User: What is the target, and where does the binder sit on it?

Expert: The target is a GAF domain-containing protein from Micrococcaceae. The site spans strands, neighbouring loops and helices, and a stretch near the N-terminus, where a 64-residue minibinder docks mainly through its second and third helices and its tail. Every structure here, and every gain, loss or tie, is computed rather than measured.

User: Here is the target: MTVPQFEEEYVEIPLPAAASAKLADIAASATADVGALLTTISLWRPGTRDLVRVFSTMPGLYRLGGISSELGEDWLQHCVVQQESFLASDQGAIDSDAFEHQDVLGALHLGAAINAVIVHNGRFLGCLNLLDVAGAYSEPSVRRAEAYAEQLAEVLRAL

And the starting binder: MTEEEVRKAVKELLKELKFLARKGKYKEASKVYKEILSVLDNNPFPEEEALQYKAYAASILFNV

Computed backbone of the complex, before any changes:
Amino acid sequence: MTVPQFEEEYVEIPLPAAASAKLADIAASATADVGALLTTISLWRPGTRDLVRVFSTMPGLYRLGGISSELGEDWLQHCVVQQESFLASDQGAIDSDAFEHQDVLGALHLGAAINAVIVHNGRFLGCLNLLDVAGAYSEPSVRRAEAYAEQLAEVLRAL
Amino acid sequence: MTEEEVRKAVKELLKELKFLARKGKYKEASKVYKEILSVLDNNPFPEEEALQYKAYAASILFNV
Repeated sequence: MTVPQFEEEYVEIPLPAAASAKLADIAASATADVGALLTTISLWRPGTRDLVRVFSTMPGLYRLGGISSELGEDWLQHCVVQQESFLASDQGAIDSDAFEHQDVLGALHLGAAINAVIVHNGRFLGCLNLLDVAGAYSEPSVRRAEAYAEQLAEVLRAL
Repeated sequence: MTEEEVRKAVKELLKELKFLARKGKYKEASKVYKEILSVLDNNPFPEEEALQYKAYAASILFNV
């Protein structure tokens, strides 16, 4: 059985085991507190101006080392330059969730996202990304996610 | 739609999604994203391949 390759670029990114364990622990706490069907953490690379995924709760679909190299200008201005967390929530498109059945995956029907910025000493280090179905998040959700992003700064700044 | 037709449609929609997201047209990008999900859900298509397309589409729209 052949599955199409992602067109996502990739870099191998070996992390120290202690760093990986801390990322997983903080991500698990954020997932339990804020809620998420998918949690990832991305590391900013200033030289190439892109994000590399360094943690994922679904690594078979969102692999470690995946690169987000086609970031939109508005997103970059918001998250990287202004260092403000981003909330993508589409309340008007209620949804395909109305499909009674999801297959398995229910289908991976993500419709809302928080990119909580991880910043240290005025420098953008990356994002904690929490994703869920449409309508799952609000501004208080973002503030809760930011508390976990703050904890991640110590881990990311040492990489 | 046949599997090949679904695959062609989804690949074209992914190109449009990338363009819209890069330009910051997130409302329009969200509509294209939902169309990708709909095409994959409403036609017979291999489940694992569908999940890969859905995951990739979400990564473009949400910067995962």

What do Y26F and V64I do to this binder?

Expert: Together they are expected to enhance affinity. Binder Y26, in helix 2, only grazes the target around D74, whereas F26 rests against target A88. At the binder's tip, I64 keeps the backbone hydrogen bonds to target T40 and R53 and the packing on Y62 and L131, trading L38 for N129. Better nonpolar fit may explain the gain, though neither substitution is isolated. This design becomes the incumbent, the best so far, on which the next is built.

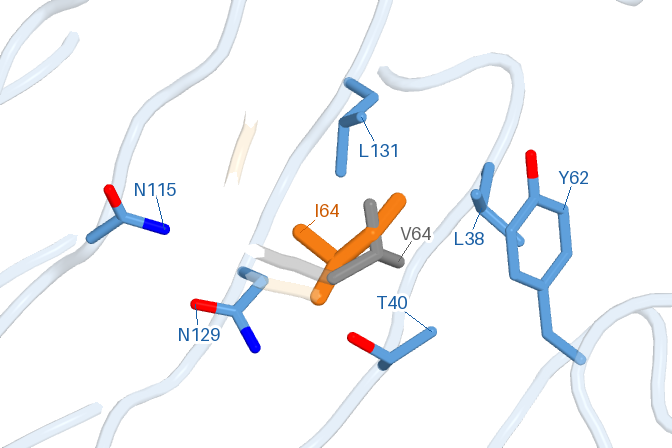
V64I near target L38, Y62, N129 and L131, with the old side chain gray, the new one orange and target residues blue. These views use one predicted model apiece and draw its polar contacts as dashes; only those that persist from model to model count as bonds in the text.

User: What about D41P with F62L?

Expert: The pair is predicted to diminish binding sharply, so the incumbent stays. Binder F62, in helix 3, lies across target A88, L110, G111, A112, A113 and L131; of these, leucine reaches only A113. Proline at 41 gives up the hydrogen bond to target H109 and may strain helix 2. The pose shifts, and either substitution could be responsible.

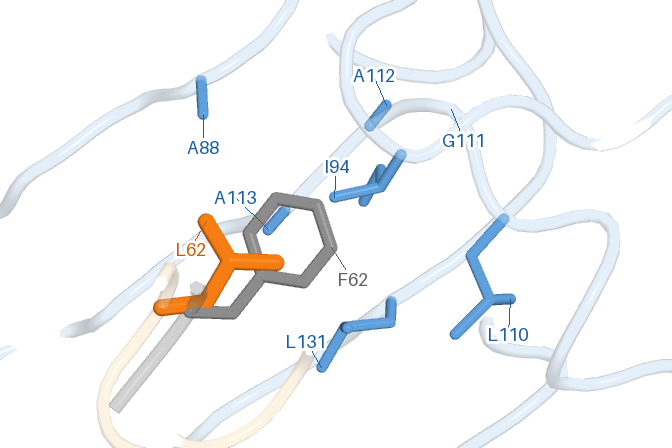
F62L beside target A88, L110, A113 and L131.

User: And N63W, in the binder's tail?

Expert: It is inferior by the score and is dropped. Tryptophan keeps asparagine's contacts with target L71 and W75 and adds G72, but binder K18 loses its salt bridge to target E7. The large ring may disturb how the binder seats.

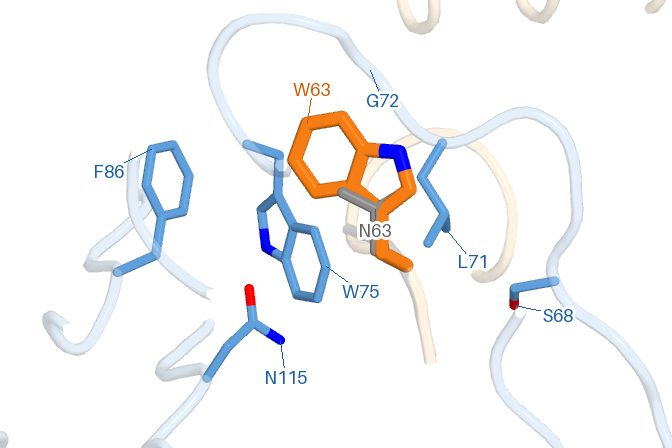
N63W with target L71, G72 and W75.

User: How does K54M fare?

Expert: This substitution is predicted to boost binding. Binder K54, in helix 3, hydrogen-bonds to target H109 and leans on it. Methionine gives up the bond but touches L105 and L108 as well as H109. An uncharged, flexible chain probably suits those leucines better, even though binder A55 loses a backbone hydrogen bond to target Y62. M54 joins the incumbent.

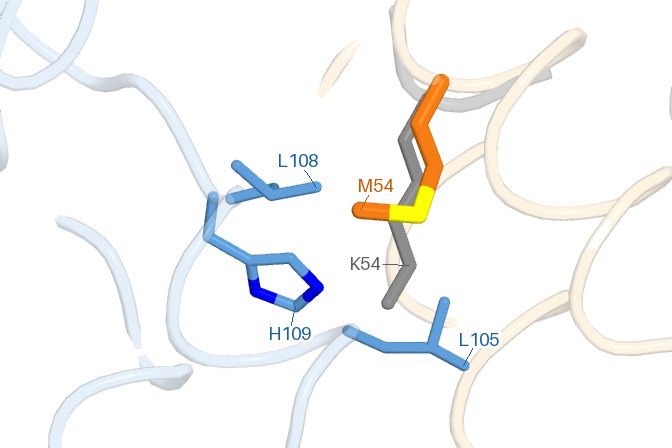
K54M next to target L105, L108 and H109.

User: What happens with K34Y?

Expert: Predicted binding is essentially unchanged. This helix 2 position swaps contact with target I94 for contact with D90, while binder Q52 and M54 slip off target V3 and H109, respectively. The ring brings no evident advantage, and K34 stays.

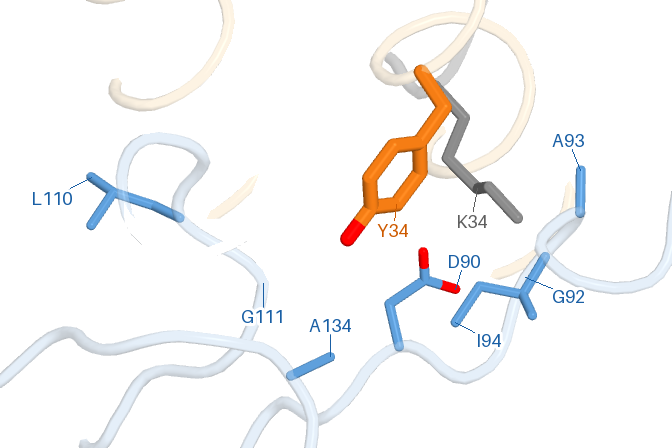
K34Y near target D90 and I94.

User: What do A58M and S59R do?

Expert: They are expected to reduce affinity greatly and are not kept. Both original helix 3 residues barely reach the target. M58 now meets target L110, while R59 forms a salt bridge with E8 and a hydrogen bond to the E7 backbone, but sits near the positive R53. Binder Y33 and Y56 lose their packing on target L110 and E8, respectively. Crowding, charge repulsion or both may outweigh the new contacts.

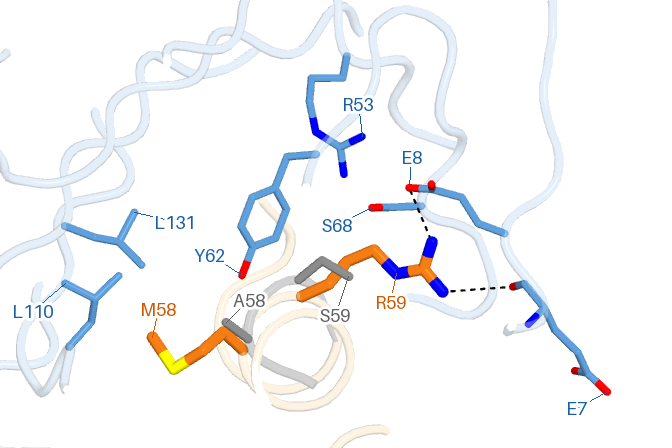
A58M and S59R among target E7, E8, R53 and L110.

User: And S30R?

Expert: The design is about level by the score. Binder S30, in helix 2, has no lasting target contact, and arginine reaches target D90 to form a salt bridge. Such a pair may barely repay the cost of shedding water and ordering a long side chain. The incumbent stands.

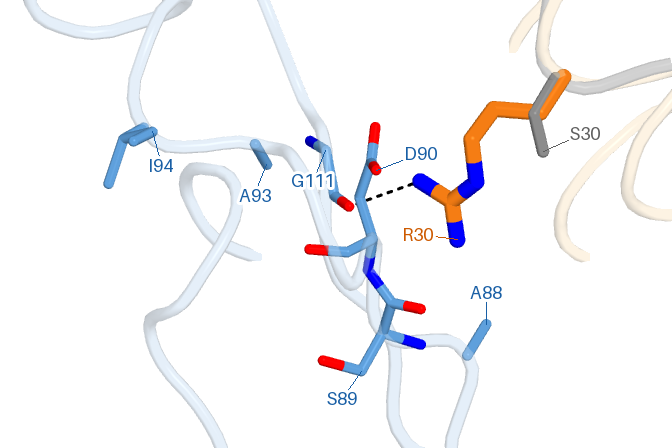
S30R beside target S89 and D90.

User: What if S30R comes with A21K?

Expert: That combination is superior by the score. In helix 1, binder A21 hardly reaches the target, whereas lysine hydrogen-bonds to the backbone of target E70 and L71, whose carbonyls suit its positive tip. R30 now bonds to the target S89 backbone, and binder N63 gains a bond to the target L71 backbone. Since S30R alone is neutral, K21 probably drives the gain, though it may need R30. Both enter the incumbent.

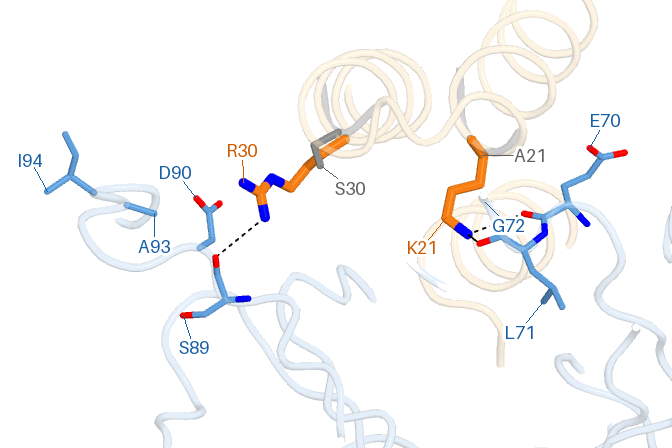
A21K and S30R with target E70, L71, S89 and D90.

User: What does F62E do?

Expert: It is predicted to diminish binding severely and is discarded. Glutamate retains the contact with target A113 and the backbone hydrogen bond to N115, but loses A88, L110, G111 and L131. Binder F26 also leaves target A88, and binder Y33 loses its bond to the target L110 backbone. This lone substitution suggests that the nonpolar patch favors a broad ring over a charge.

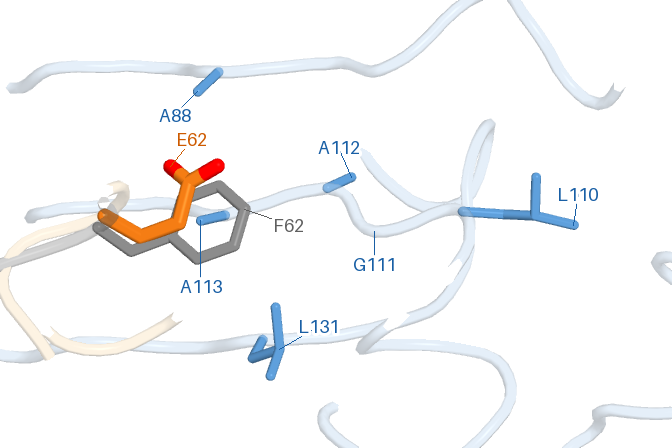
F62E facing target A88, L110, A113 and L131.

User: How about L51F with Y53F?

Expert: Expected affinity hardly moves, so the incumbent is retained. In helix 3, binder L51 touches target L61, L105 and L108, while F51 touches only L108. Position 53 moves from target F6 to V3 and P4. The contacts are rearranged without net benefit, though opposing effects could be cancelling.

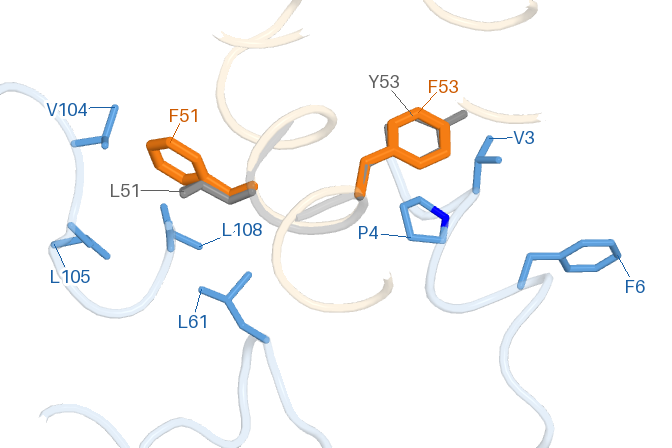
L51F and Y53F with target V3, P4, F6, L61, L105 and L108.

User: And R30H with N63V?

Expert: This design is inferior by the score and is set aside. H30 rests on target D90 without arginine's bond to the S89 backbone. V63 still touches target L71 and W75 and gains a backbone bond to N115, but cannot make asparagine's side-chain bond to L71. Binder Q52 also loses its hold on target P4, G60 and L61. The lost polar contacts may matter, but the two substitutions cannot be separated.

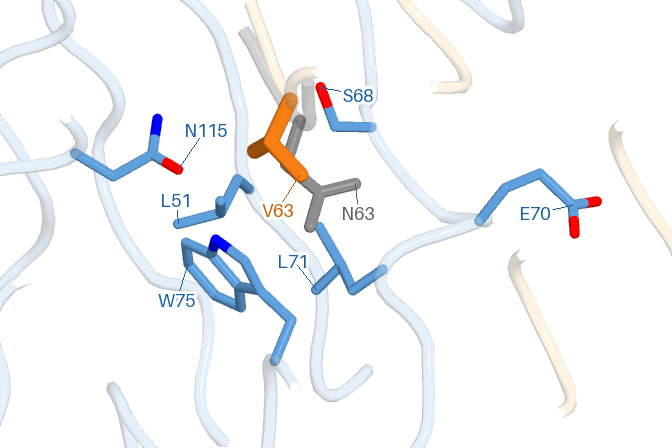
N63V near target L71, W75 and N115.

User: What comes of D41Y and F62K?

Expert: They are expected to reduce affinity, and neither is kept. Y41 exchanges the hydrogen bond to target H109 for packing on F99 and D103. K62 bonds to the target L110 backbone but abandons phenylalanine's nonpolar contacts. That fits the glutamate result, although D41Y may also contribute.

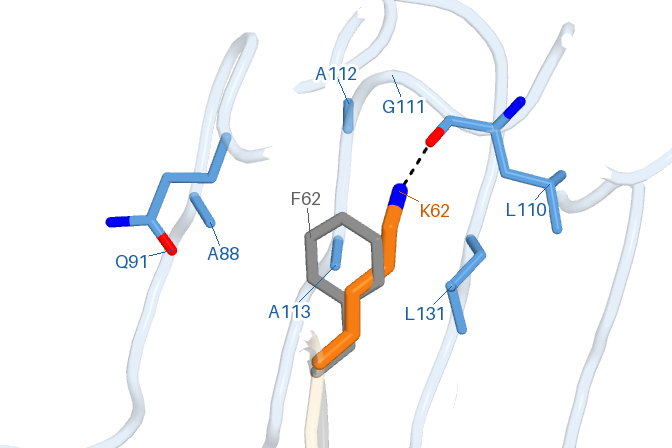
F62K beside target A88, L110, A113 and L131.

User: What about E49K with I60V?

Expert: No real change in binding is predicted. In helix 3, binder E49 only brushes target V3, and lysine finds no stable partner. Position 60 skims target E70 as either isoleucine or valine. Both seem peripheral, and the incumbent carries on.

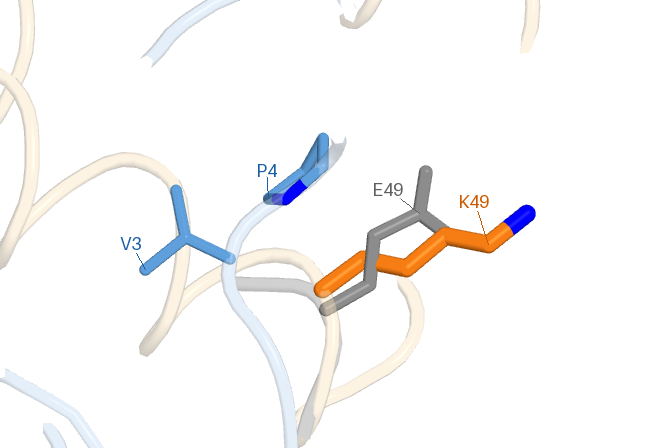
E49K near target V3 and P4.

User: And D41S with A58F?

Expert: The design is far inferior by the score and is not adopted. Serine loses the bond to target H109. F58 reaches target I94, L110 and L131, much more than alanine does, but the pose shifts and binder F26, Y33 and K34 lose interactions with target A88, L110 and D90, respectively. As with methionine, bulk at 58 may wedge the partners apart, though neither is tested alone.

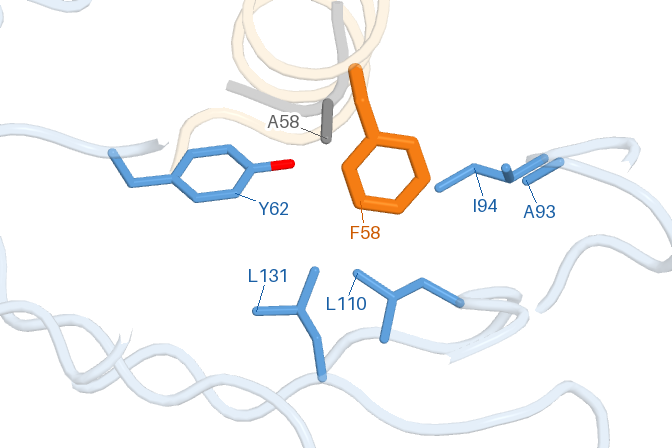
A58F among target I94, L110 and L131.

User: How do Y56E and N63G fare?

Expert: They are predicted to diminish binding, leaving the incumbent in place. Binder Y56, in helix 3, lies against target E7 and E8 and bonds to the E7 backbone. Glutamate touches F6 instead, perhaps repelled by those acids. Glycine at 63 loses the bond to target L71 and the packing on L71 and W75. Either loss could account for the decline.

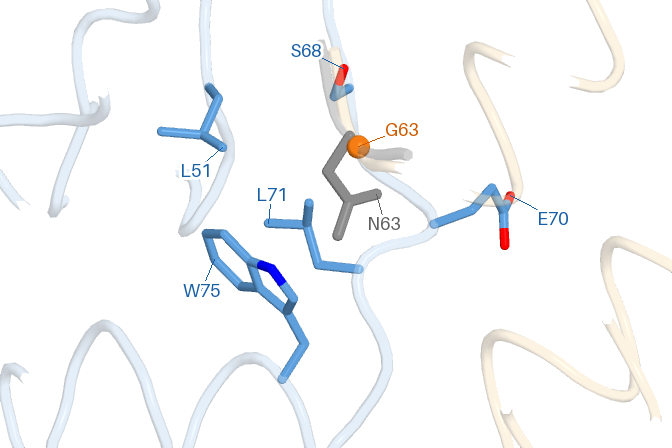
N63G beside target L71 and W75.

User: What do G24F and N63K do?

Expert: A large reduction in affinity is expected, and both are rejected. In the loop after helix 1, F24 presses on target D74, which glycine barely meets, and it may strain the turn. K63 still touches target L71 and W75 but lacks asparagine's hydrogen bond, and binder K21 also loses its bond to target L71. Each substitution's share is unclear.

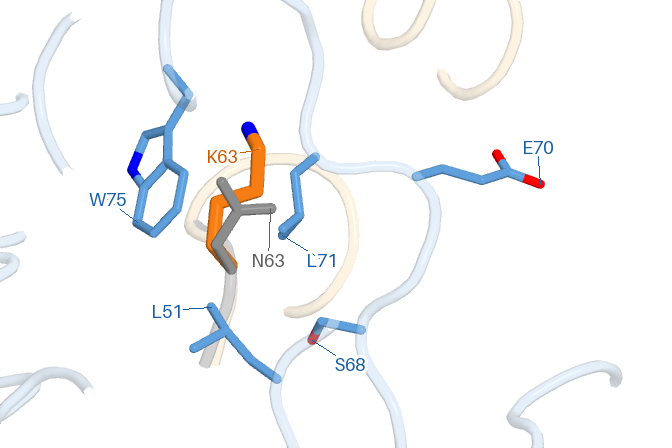
N63K with target E70, L71 and W75.

User: Which design is best overall?

Expert: It is the incumbent carrying A21K, Y26F, S30R, K54M and V64I. It is far superior to the start by the score, and its interface is predicted with confidence.

Its sequence is: MTEEEVRKAVKELLKELKFLKRKGKFKEARKVYKEILSVLDNNPFPEEEALQYMAYAASILFNI

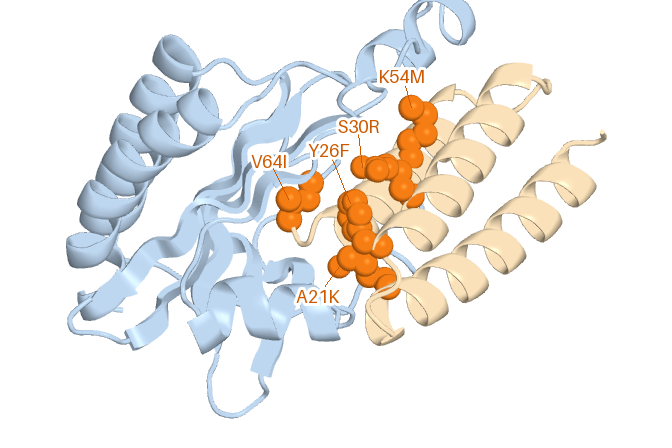
The whole final complex, with the target pale blue, the binder pale orange and side chains that differ from the start as orange spheres.

User: So what does this target want from a binder?

Expert: The predictions favor a nonpolar core: phenylalanine at binder 62 over target A88, L110, A113 and L131, and methionine at binder 54 against target L105 and L108. Binder F26 and I64, supported only as a pair, extend that packing.

Around the core, they favor hydrogen bonds to the target's backbone, from binder K21 to target E70 and L71, alongside binder R30 to target S89. Binder N63 seems best left as asparagine, since every design replacing it falls behind. Binder Y33, D41 and Y56 hold target L110, H109 and E7, respectively, though their individual worth is not isolated.

The clearest things to avoid are glutamate at binder 62 and tryptophan at 63. Evidence from paired substitutions also cautions against leucine or lysine at 62, bulk at 24 or 58, and arginine at 59 near target R53. Added contacts do not reliably improve predicted binding, especially when they displace existing ones.